The target is a bacterial protein of the carboxymuconolactone decarboxylase family. Its binding site spans several helices and a proline-containing loop near the C-terminus, and mixes charged side chains with aromatic and small nonpolar ones.

Target sequence: MGTTRPATWSRTTSSSSAGGTPVSEFTPRIDRRSFRRLAAPVADALAAIDSAAVAAGLEADLLELVKLRASQMNGCAFCVQYHLNVARAQQVAREKLDLLVAWREVDVYTDRERAALAWTEVLTEVELGVADDDFDEAREVFSENELAHLSAAIGAINAWNRISVGFRFAPELPGPRKLETV

The starting design is a helical minibinder of 66 residues: MQEYADELYRKVSEKSPRYGKVLKKLLDKILEENDEEDLYYLGFIFEEYLDSGMTHLVETLEKFVQ

Computed backbone of the complex, before any changes:
């Protein structure tokens, strides 16, 4: 840890040995259940940010699109599946979920959803800078209070994305279990 | 489908009568449409509540059904 390291991407590739088994590349480093046990106050704090955004009047379905988009951009398989599960439980239109990766190219989102997605992309790739025009466009749609809460929620999902990718949380797929109706 | 829904309702209602009512309303819709996939997505949310005690996702669903 005291040496100059290459870019963090070289630390996130799992195998350091050519002869290593590929099975370990998908094993969680600290699984989700363990993380919640070890760091319950952190999980509670991040959830509170989301609750505050909903209480401030941001649409729950809009926030799920935001969290799903950030998760796509950050390559977080756990968070993509998680927010698809939540969005589908909330009855978000399937075309909004299926086409989200190309949201600029289709006319299925509201003006508020489009502004939120644009702001999500800017803040998720924050290292590219945030232009005054980016902020002005967001403010044309969202009040100061709404934008403060939206921005915090974007921060929170990005934090979850980093934790989940860093520890390799396994996606929690909906159960395919079918119960006989007879 | 019905057995899972009944057990989920029982567990949620024991922990919170308030959230049991929310779940009941949502289950009634799912059973009317006979959509097994929607049941498992709904189950995911309430299982999160049962496992963690965190209420934020269920509170969001509560607003959704009002």
């Amino acid at each position: 840890m005291g040496t100059t390291r290459p870019a963090t991407w070289s630390r996130t590739t799992s195998s350091s040995s050519a002869g290593g088994t590929p099975v370990s590349e998908f094993t969680p480093r600290i699984d989700r259940r363990s993380f919640r046990r070890l760091a319950a106050p952190v999980a509670d704090a991040l959830a509170a940010i989301d609750s505050a955004a909903v209480a401030a009047g941001l649409e729950a379905d809009l926030l799920e699109l935001v969290k799903l988009r950030a998760s796509q951009m950050n390559g977080c398989a756990f968070c993509v599946q998680y927010h698809l599960n939540v969005a589908r439980a909330q009855q978000v239109a399937r075309e909004k979920l299926d086409l989200l990766v190309a949201w600029r190219e289709v006319d299925v989102y509201t003006d508020r959803e489009r502004a939120a997605l644009a702001w999500t992309e800017v803040l998720t790739e924050v290292e590219l800078g945030v232009a005054d025009d980016d902020f002005d466009e967001a403010r044309e749609v969202f009040s100061e209070n709404e934008l403060a809460h939206l921005s915090a929620a974007i921060g929170a999902i990005n934090a979850w994305n980093r934790i989940s990718v860093g520890f390799r949380f396994a996606p929690e797929l909906p159960g395919p279990r079918k119960l006989e109706t007879v | 489908m019905q057995e899972y829904a009944d057990e989920l309702y029982r567990k949620v209602s024991e922990k919170s009568p308030r959230y049991g009512k929310v779940l009941k309303k949502l289950l009634d819709k799912i059973l009317e449409e006979n959509d097994e996939e929607d049941l498992y997505y709904l189950g995911f949310i309430f299982e999160e509540y049962l496992d963690s005690g965190m209420t934020h996702l269920v509170e969001t669903l509560e607003k959704f059904v009002q």

All structures and outcomes here are computed, so every statement about binding rests on prediction and none on experiment. The binder initially meets the target mainly through its third and fourth helices. Each variant is made from, and compared with, the reference, meaning the best design up to that point.

Y41I with E48M, both in helix 3, ranks far worse than the starting design. In the reference, binder Y41 lies against target N85, R88, A89 and P174 and hydrogen-bonds to R88, while binder E48 forms a salt bridge with target R32 and a hydrogen bond with Y82. Neither replacement can supply these polar interactions, which may explain the loss, but the variant cannot be placed reliably on the target.

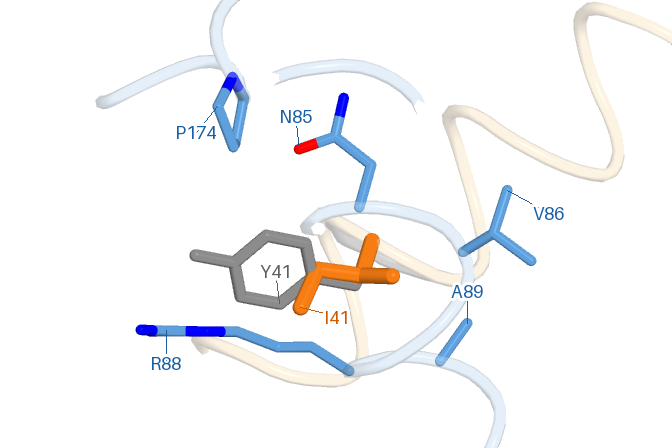
Y41I, overlaid on the reference pose, is shown with the old side chain in gray, the new one in orange and target N85, R88, A89 and P174 in blue. These views use one predicted model apiece and draw its polar contacts as dashes; the text goes by what most predictions agree on, which may be fewer bonds.

With L61Y, in helix 4, predicted affinity falls. The leucine rests on target Q90; the tyrosine keeps that contact, reaches A89 and hydrogen-bonds to its backbone. However, binder E48 loses its hydrogen bond to target Y82, suggesting that the larger ring disturbs the fit elsewhere.

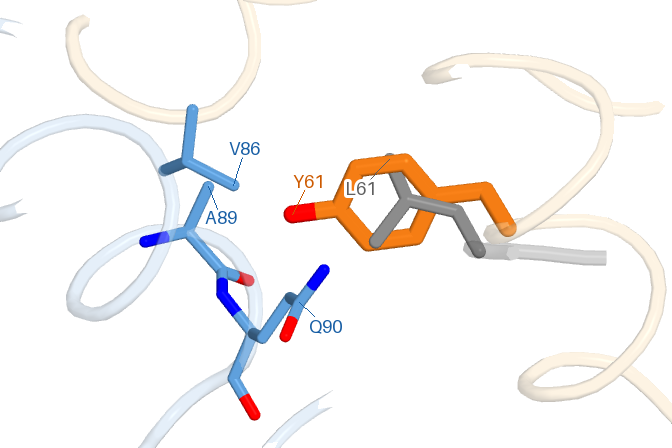
L61Y is shown with target V86, A89 and Q90.

D38Q and S52F, in helix 3, give a large increase in predicted affinity, and this variant becomes the reference. Binder residue 38 trades a salt bridge with target R94 and a hydrogen bond with Q91 for hydrogen bonds to the backbone of R88 and A89. Where the serine touches only target R36, the phenylalanine also covers R32 and R33, plausibly using the broad surfaces that arginines offer an aromatic ring. Binder D51 gains a salt bridge with target R33. The share due to each mutation is unresolved.

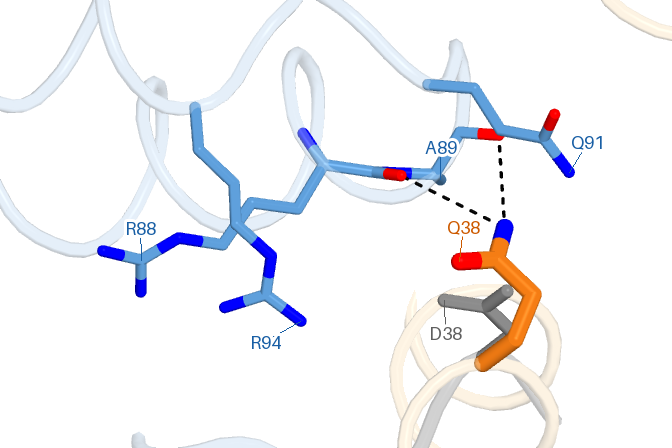
D38Q is shown with target R88, A89, Q91 and R94.

Predicted affinity falls sharply with Y4W in helix 1 and I45E in helix 3. The tryptophan keeps target L179 but loses P176, and binder E7, L8 and K11 lose interactions with L179. The glutamate sits against target V86 and A89, as the isoleucine does, placing a charge on a nonpolar patch. Either the loosening of helix 1 or the cost of desolvating that charge could be responsible.

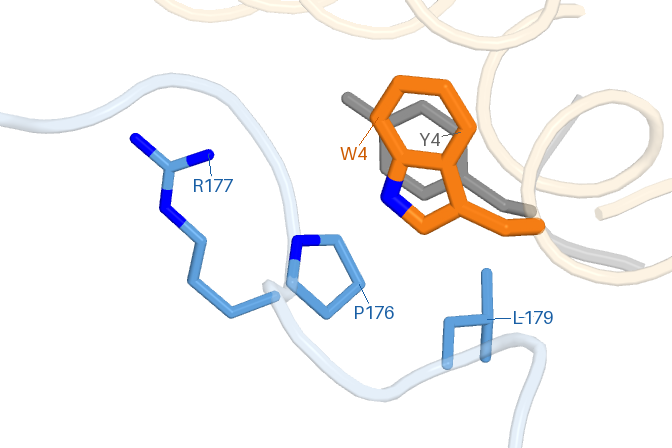
Y4W appears beside target P176, R177 and L179.

R18E in helix 2, combined with F44W in helix 3, ranks worse. Binder residue 18 has no lasting contact with the target in either form. The tryptophan adds target V86 and P174 to the phenylalanine's contacts with Y82 and N85, but the hydrogen bonds from binder Y41 to target R88 and from binder E48 to target Y82 disappear. The extra bulk may displace these neighbors.

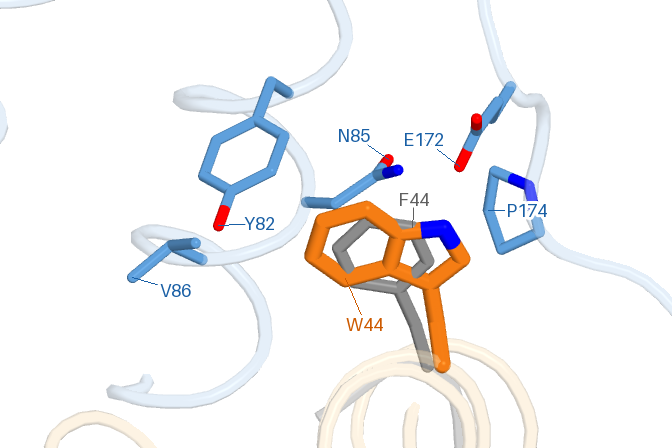
F44W is shown among target Y82, N85, V86, E172 and P174.

D51E, in helix 3, leaves predicted affinity essentially unchanged and is not carried forward. Both acids form a salt bridge with target R33, which apparently accepts either side-chain length.

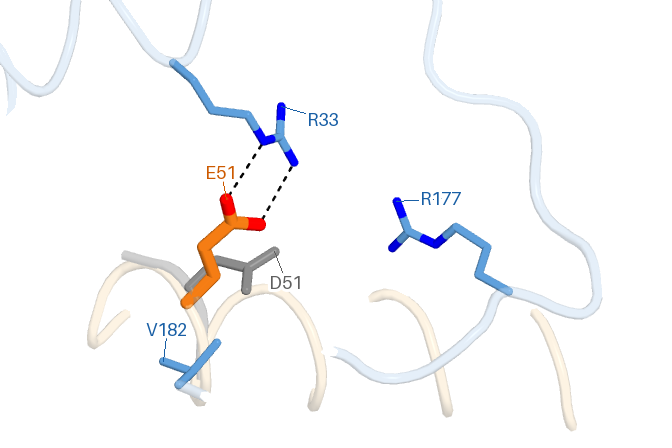
D51E is shown with target R33, R177 and V182.

With F64K, in helix 4, predicted affinity rises, making this the new reference. The phenylalanine simply leans on target Q90. The lysine preserves that contact, hydrogen-bonds to the Q90 backbone and forms a salt bridge with target D61. A flexible, positively charged side chain seems better matched to this polar surface.

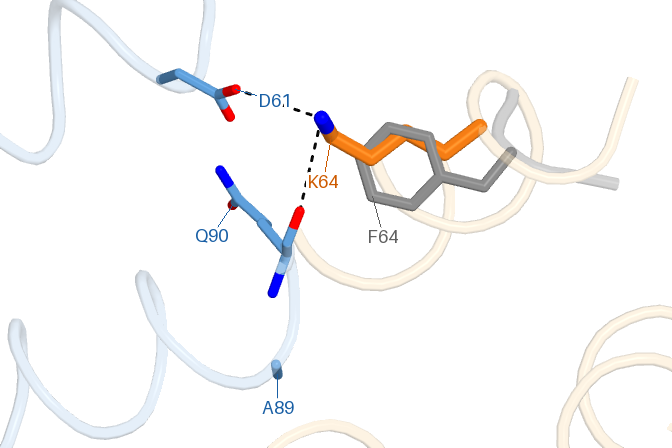
F64K appears beside target D61, A89 and Q90.

Y41R in helix 3 and L57Y in helix 4 together rank about level with the reference, which is retained. The arginine loses target N85 and P174 and replaces the hydrogen bond to R88 with a nearby like charge. Binder Q38 also loses its bond to the target R88 backbone. Meanwhile, binder residue 57 extends from target V86 to Y82 and hydrogen-bonds to K67, and binder H56 picks up target D50, S51 and V54. Gains and losses may cancel.

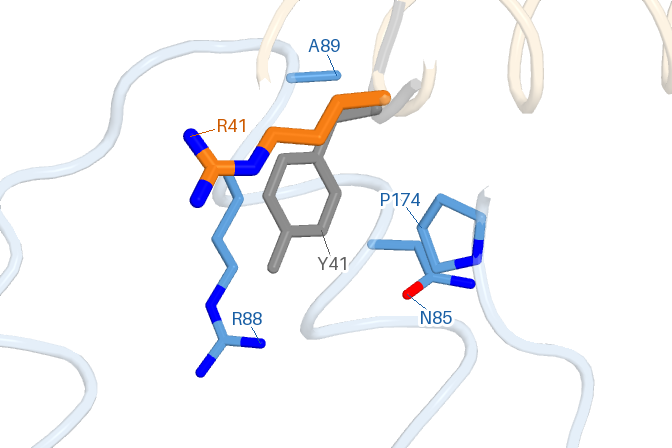
Y41R is shown with target N85, R88, A89 and P174.

The helix 3 pair E48D and F52I causes a large decrease in predicted affinity. The aspartate still pairs with target R32 and adds a salt bridge to K178, but gives up both packing and hydrogen bonding with Y82. The isoleucine retains target R36 and loses R32. Both smaller side chains may lack the necessary reach, and the added salt bridge evidently does not compensate.

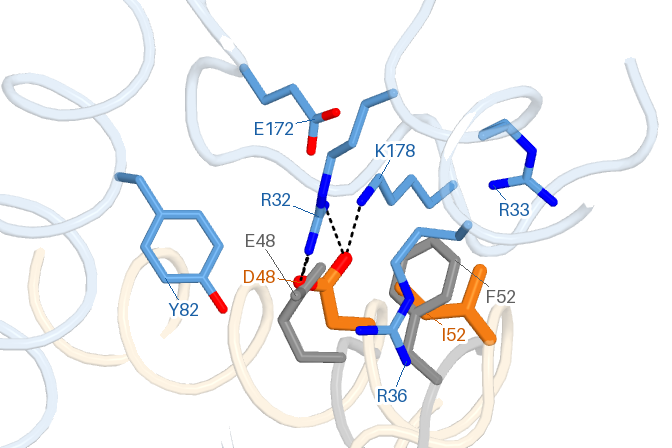
E48D and F52I are shown with target R32, R33, R36, Y82, E172 and K178.

E47R with E48D, also in helix 3, ranks worse. Binder E47 forms a salt bridge with target R177, whereas the arginine sets a positive charge next to it. The aspartate here keeps the bonds to target R32 and Y82 but no longer packs against Y82. Charge repulsion and reduced packing are both plausible causes.

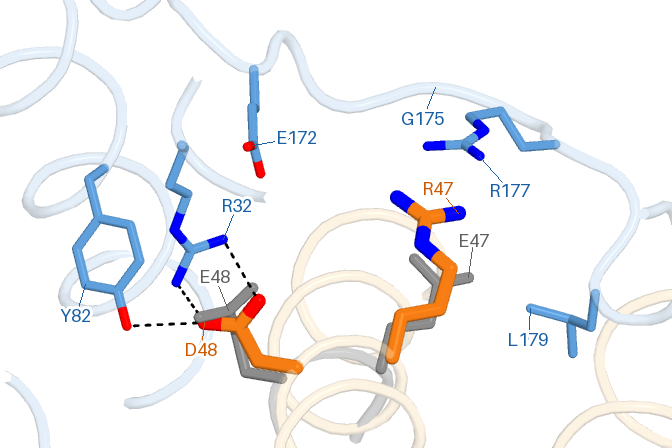
E47R and E48D appear with target R32, Y82, E172, R177 and L179.

Predicted affinity decreases when helix 3 carries Y40F and E48L. The tyrosine lies along target P174, G175 and P176; the phenylalanine leaves P176 but adds N85, L173 and R177. The leucine still touches target Y82, yet cannot hydrogen-bond to it or pair with R32. Losing these polar interactions probably outweighs any benefit at the loop, although the mutations are not tested separately.

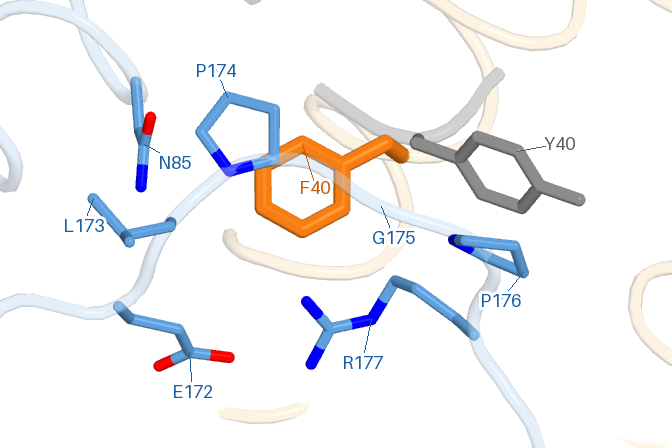
Y40F is shown with target N85 and the stretch from E172 to R177.

Y41R paired with F52W ranks far worse. The arginine again approaches the like charge of target R88 and loses N85 and P174, and binder residues 38 and 41 both lose their hydrogen bonds to R88. The tryptophan covers target R32, R33 and R36, and its backbone hydrogen-bonds to R36. These contacts point toward the arginine as the liability, though a cost from the larger ring cannot be excluded.

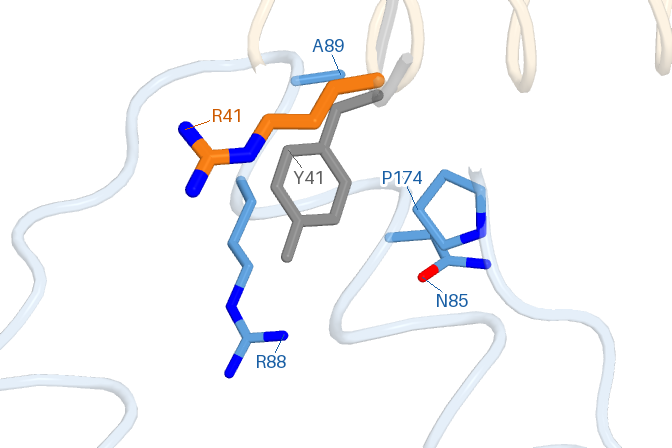
Y41R appears among target N85, R88, A89 and P174.

With E48R alone, predicted affinity falls steeply. The glutamate's proximity to target E172 looks unfavorable, and the arginine turns it into a salt bridge. In doing so, it abandons target Y82 and faces R32 with a like charge. The R32 and Y82 interactions thus appear to matter much more than relieving repulsion from E172.

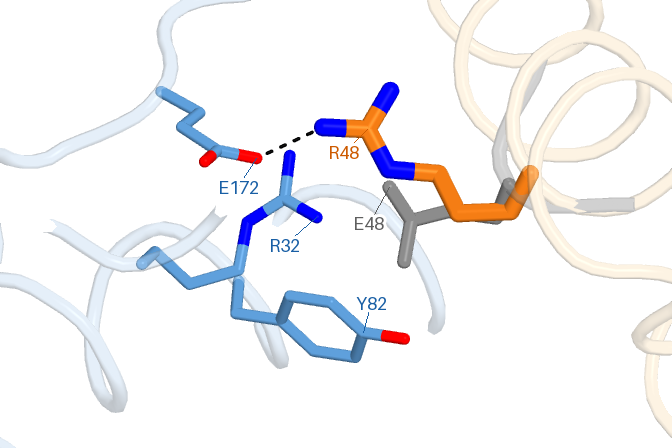
E48R is shown with target R32, Y82 and E172.

Combining D51E and L57Y increases predicted affinity, and both enter the reference. The glutamate keeps the salt bridge to target R33 and adds packing against R33 and V182. The tyrosine retains the leucine's contact with target V86, meets Y82 and hydrogen-bonds to K67, while binder H56 gains target D50 and S51. Since D51E alone is neutral in an earlier reference, the tyrosine, with its ring and polar tip, is the likelier contributor.

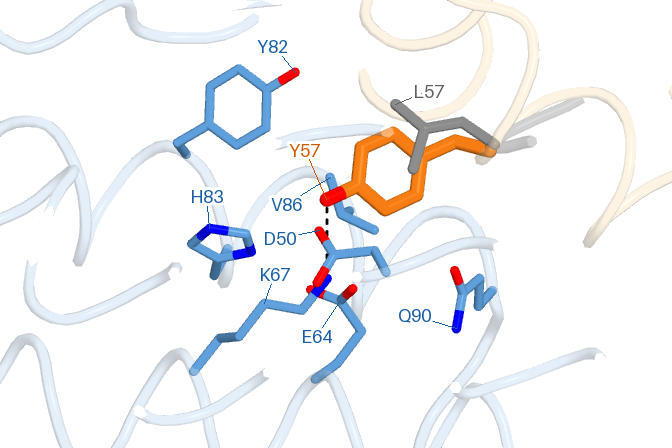
L57Y is shown among target D50, K67, Y82, H83 and V86.

E47L in helix 3 and T60M in helix 4 make no appreciable difference to predicted affinity, and neither is kept. The leucine gives up the salt bridge with target R177 and lies against K178, L179 and V182. The methionine exchanges the threonine's contact with target Q90 for V54 and A60. New nonpolar packing may offset the lost charge pair.

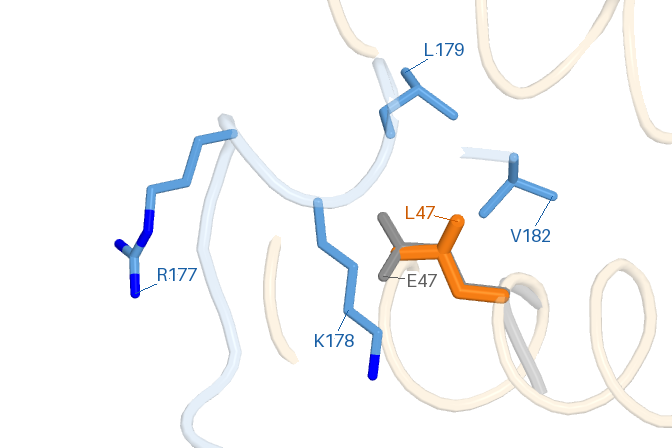
E47L appears beside target R177, K178, L179 and V182.

Predicted affinity holds steady with F44Y in helix 3 and H56N in helix 4, so the reference stands. The tyrosine keeps target Y82 and N85 and adds a hydrogen bond to E172. The asparagine hydrogen-bonds to target D50 but loses the histidine's contacts with S51 and V54, and the salt bridge between binder E47 and target R177 is also lost. The exchanges appear to balance.

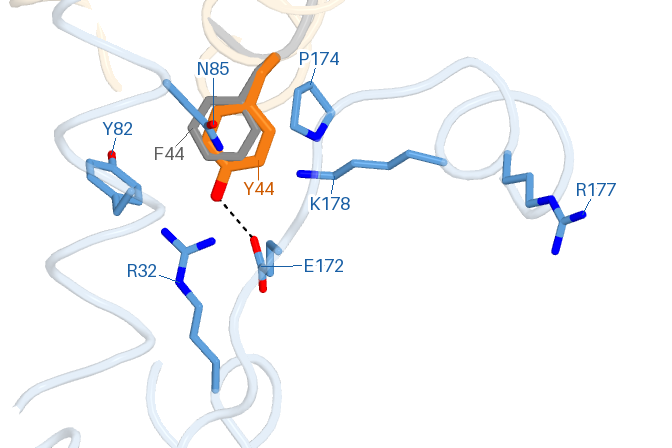
F44Y is shown with target Y82, N85, E172 and P174.

Q38M in helix 3, together with V58I in helix 4, ranks worse. The methionine touches target A89 and Q91 but cannot reproduce the glutamine's hydrogen bonds to the R88 and A89 backbone. Binder H56 also loses its bond to target S51. Binder residue 58 makes no persistent target contact before or after, so the missing amide is the more direct explanation, though an indirect effect of the isoleucine remains possible.

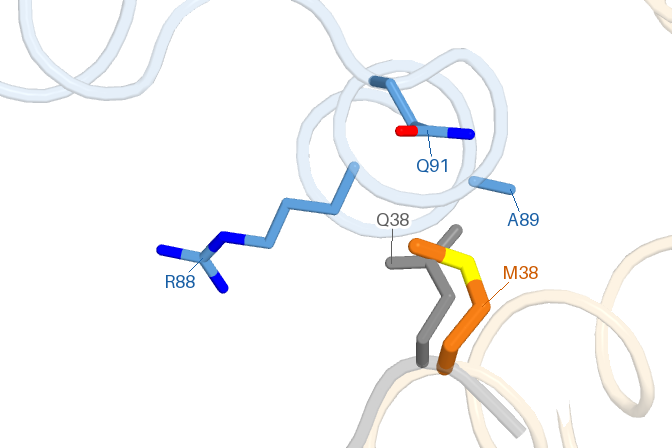
Q38M is shown with target R88, A89 and Q91.

The best design overall carries D38Q, D51E, S52F, L57Y and F64K. It ranks far better than the starting design, and its interface is predicted with confidence.

Final sequence: MQEYADELYRKVSEKSPRYGKVLKKLLDKILEENDEEQLYYLGFIFEEYLEFGMTHYVETLEKKVQ

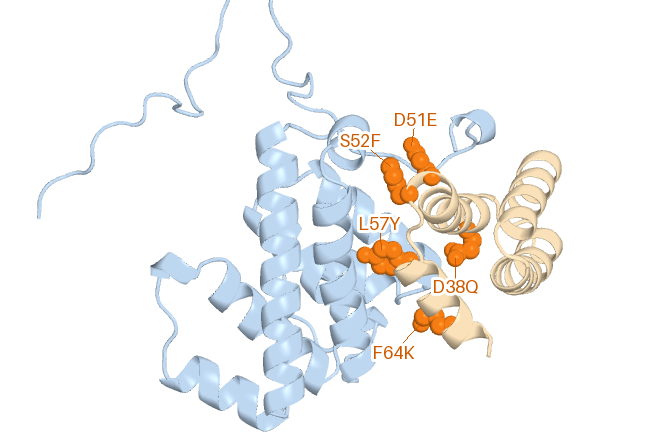
The whole final complex is shown with the target in pale blue, the binder in pale orange and side chains that differ from the start as orange spheres.

For this target, the predictions favor an interface carried by binder helix 3. Position 48 is best served by glutamate, which reaches both target R32 and Y82, and position 41 by a tyrosine lying between target N85, R88, A89 and P174. Around them, the preferred combination has glutamine at 38 for the target backbone, phenylalanine or possibly tyrosine at 44, a nonpolar residue at 45 for target V86 and A89, either acid at 51 for target R33, and phenylalanine at 52 against the arginine cluster. On helix 4, the predictions favor side chains that both pack and offer a polar tip: tyrosine at 57 for target K67 and lysine at 64 for target D61.

The clearest change to avoid is charge reversal at binder position 48, and tyrosine at 61 is also disfavored on its own. Paired mutations argue, less directly, against a shorter or nonpolar residue at 48, positive charges beside target R88 or R177, an acid at 45, methionine at 38, and tryptophan at 4 or 44. Added contact tends to raise predicted affinity only when the central polar interactions of binder Y41 and E48 stay intact.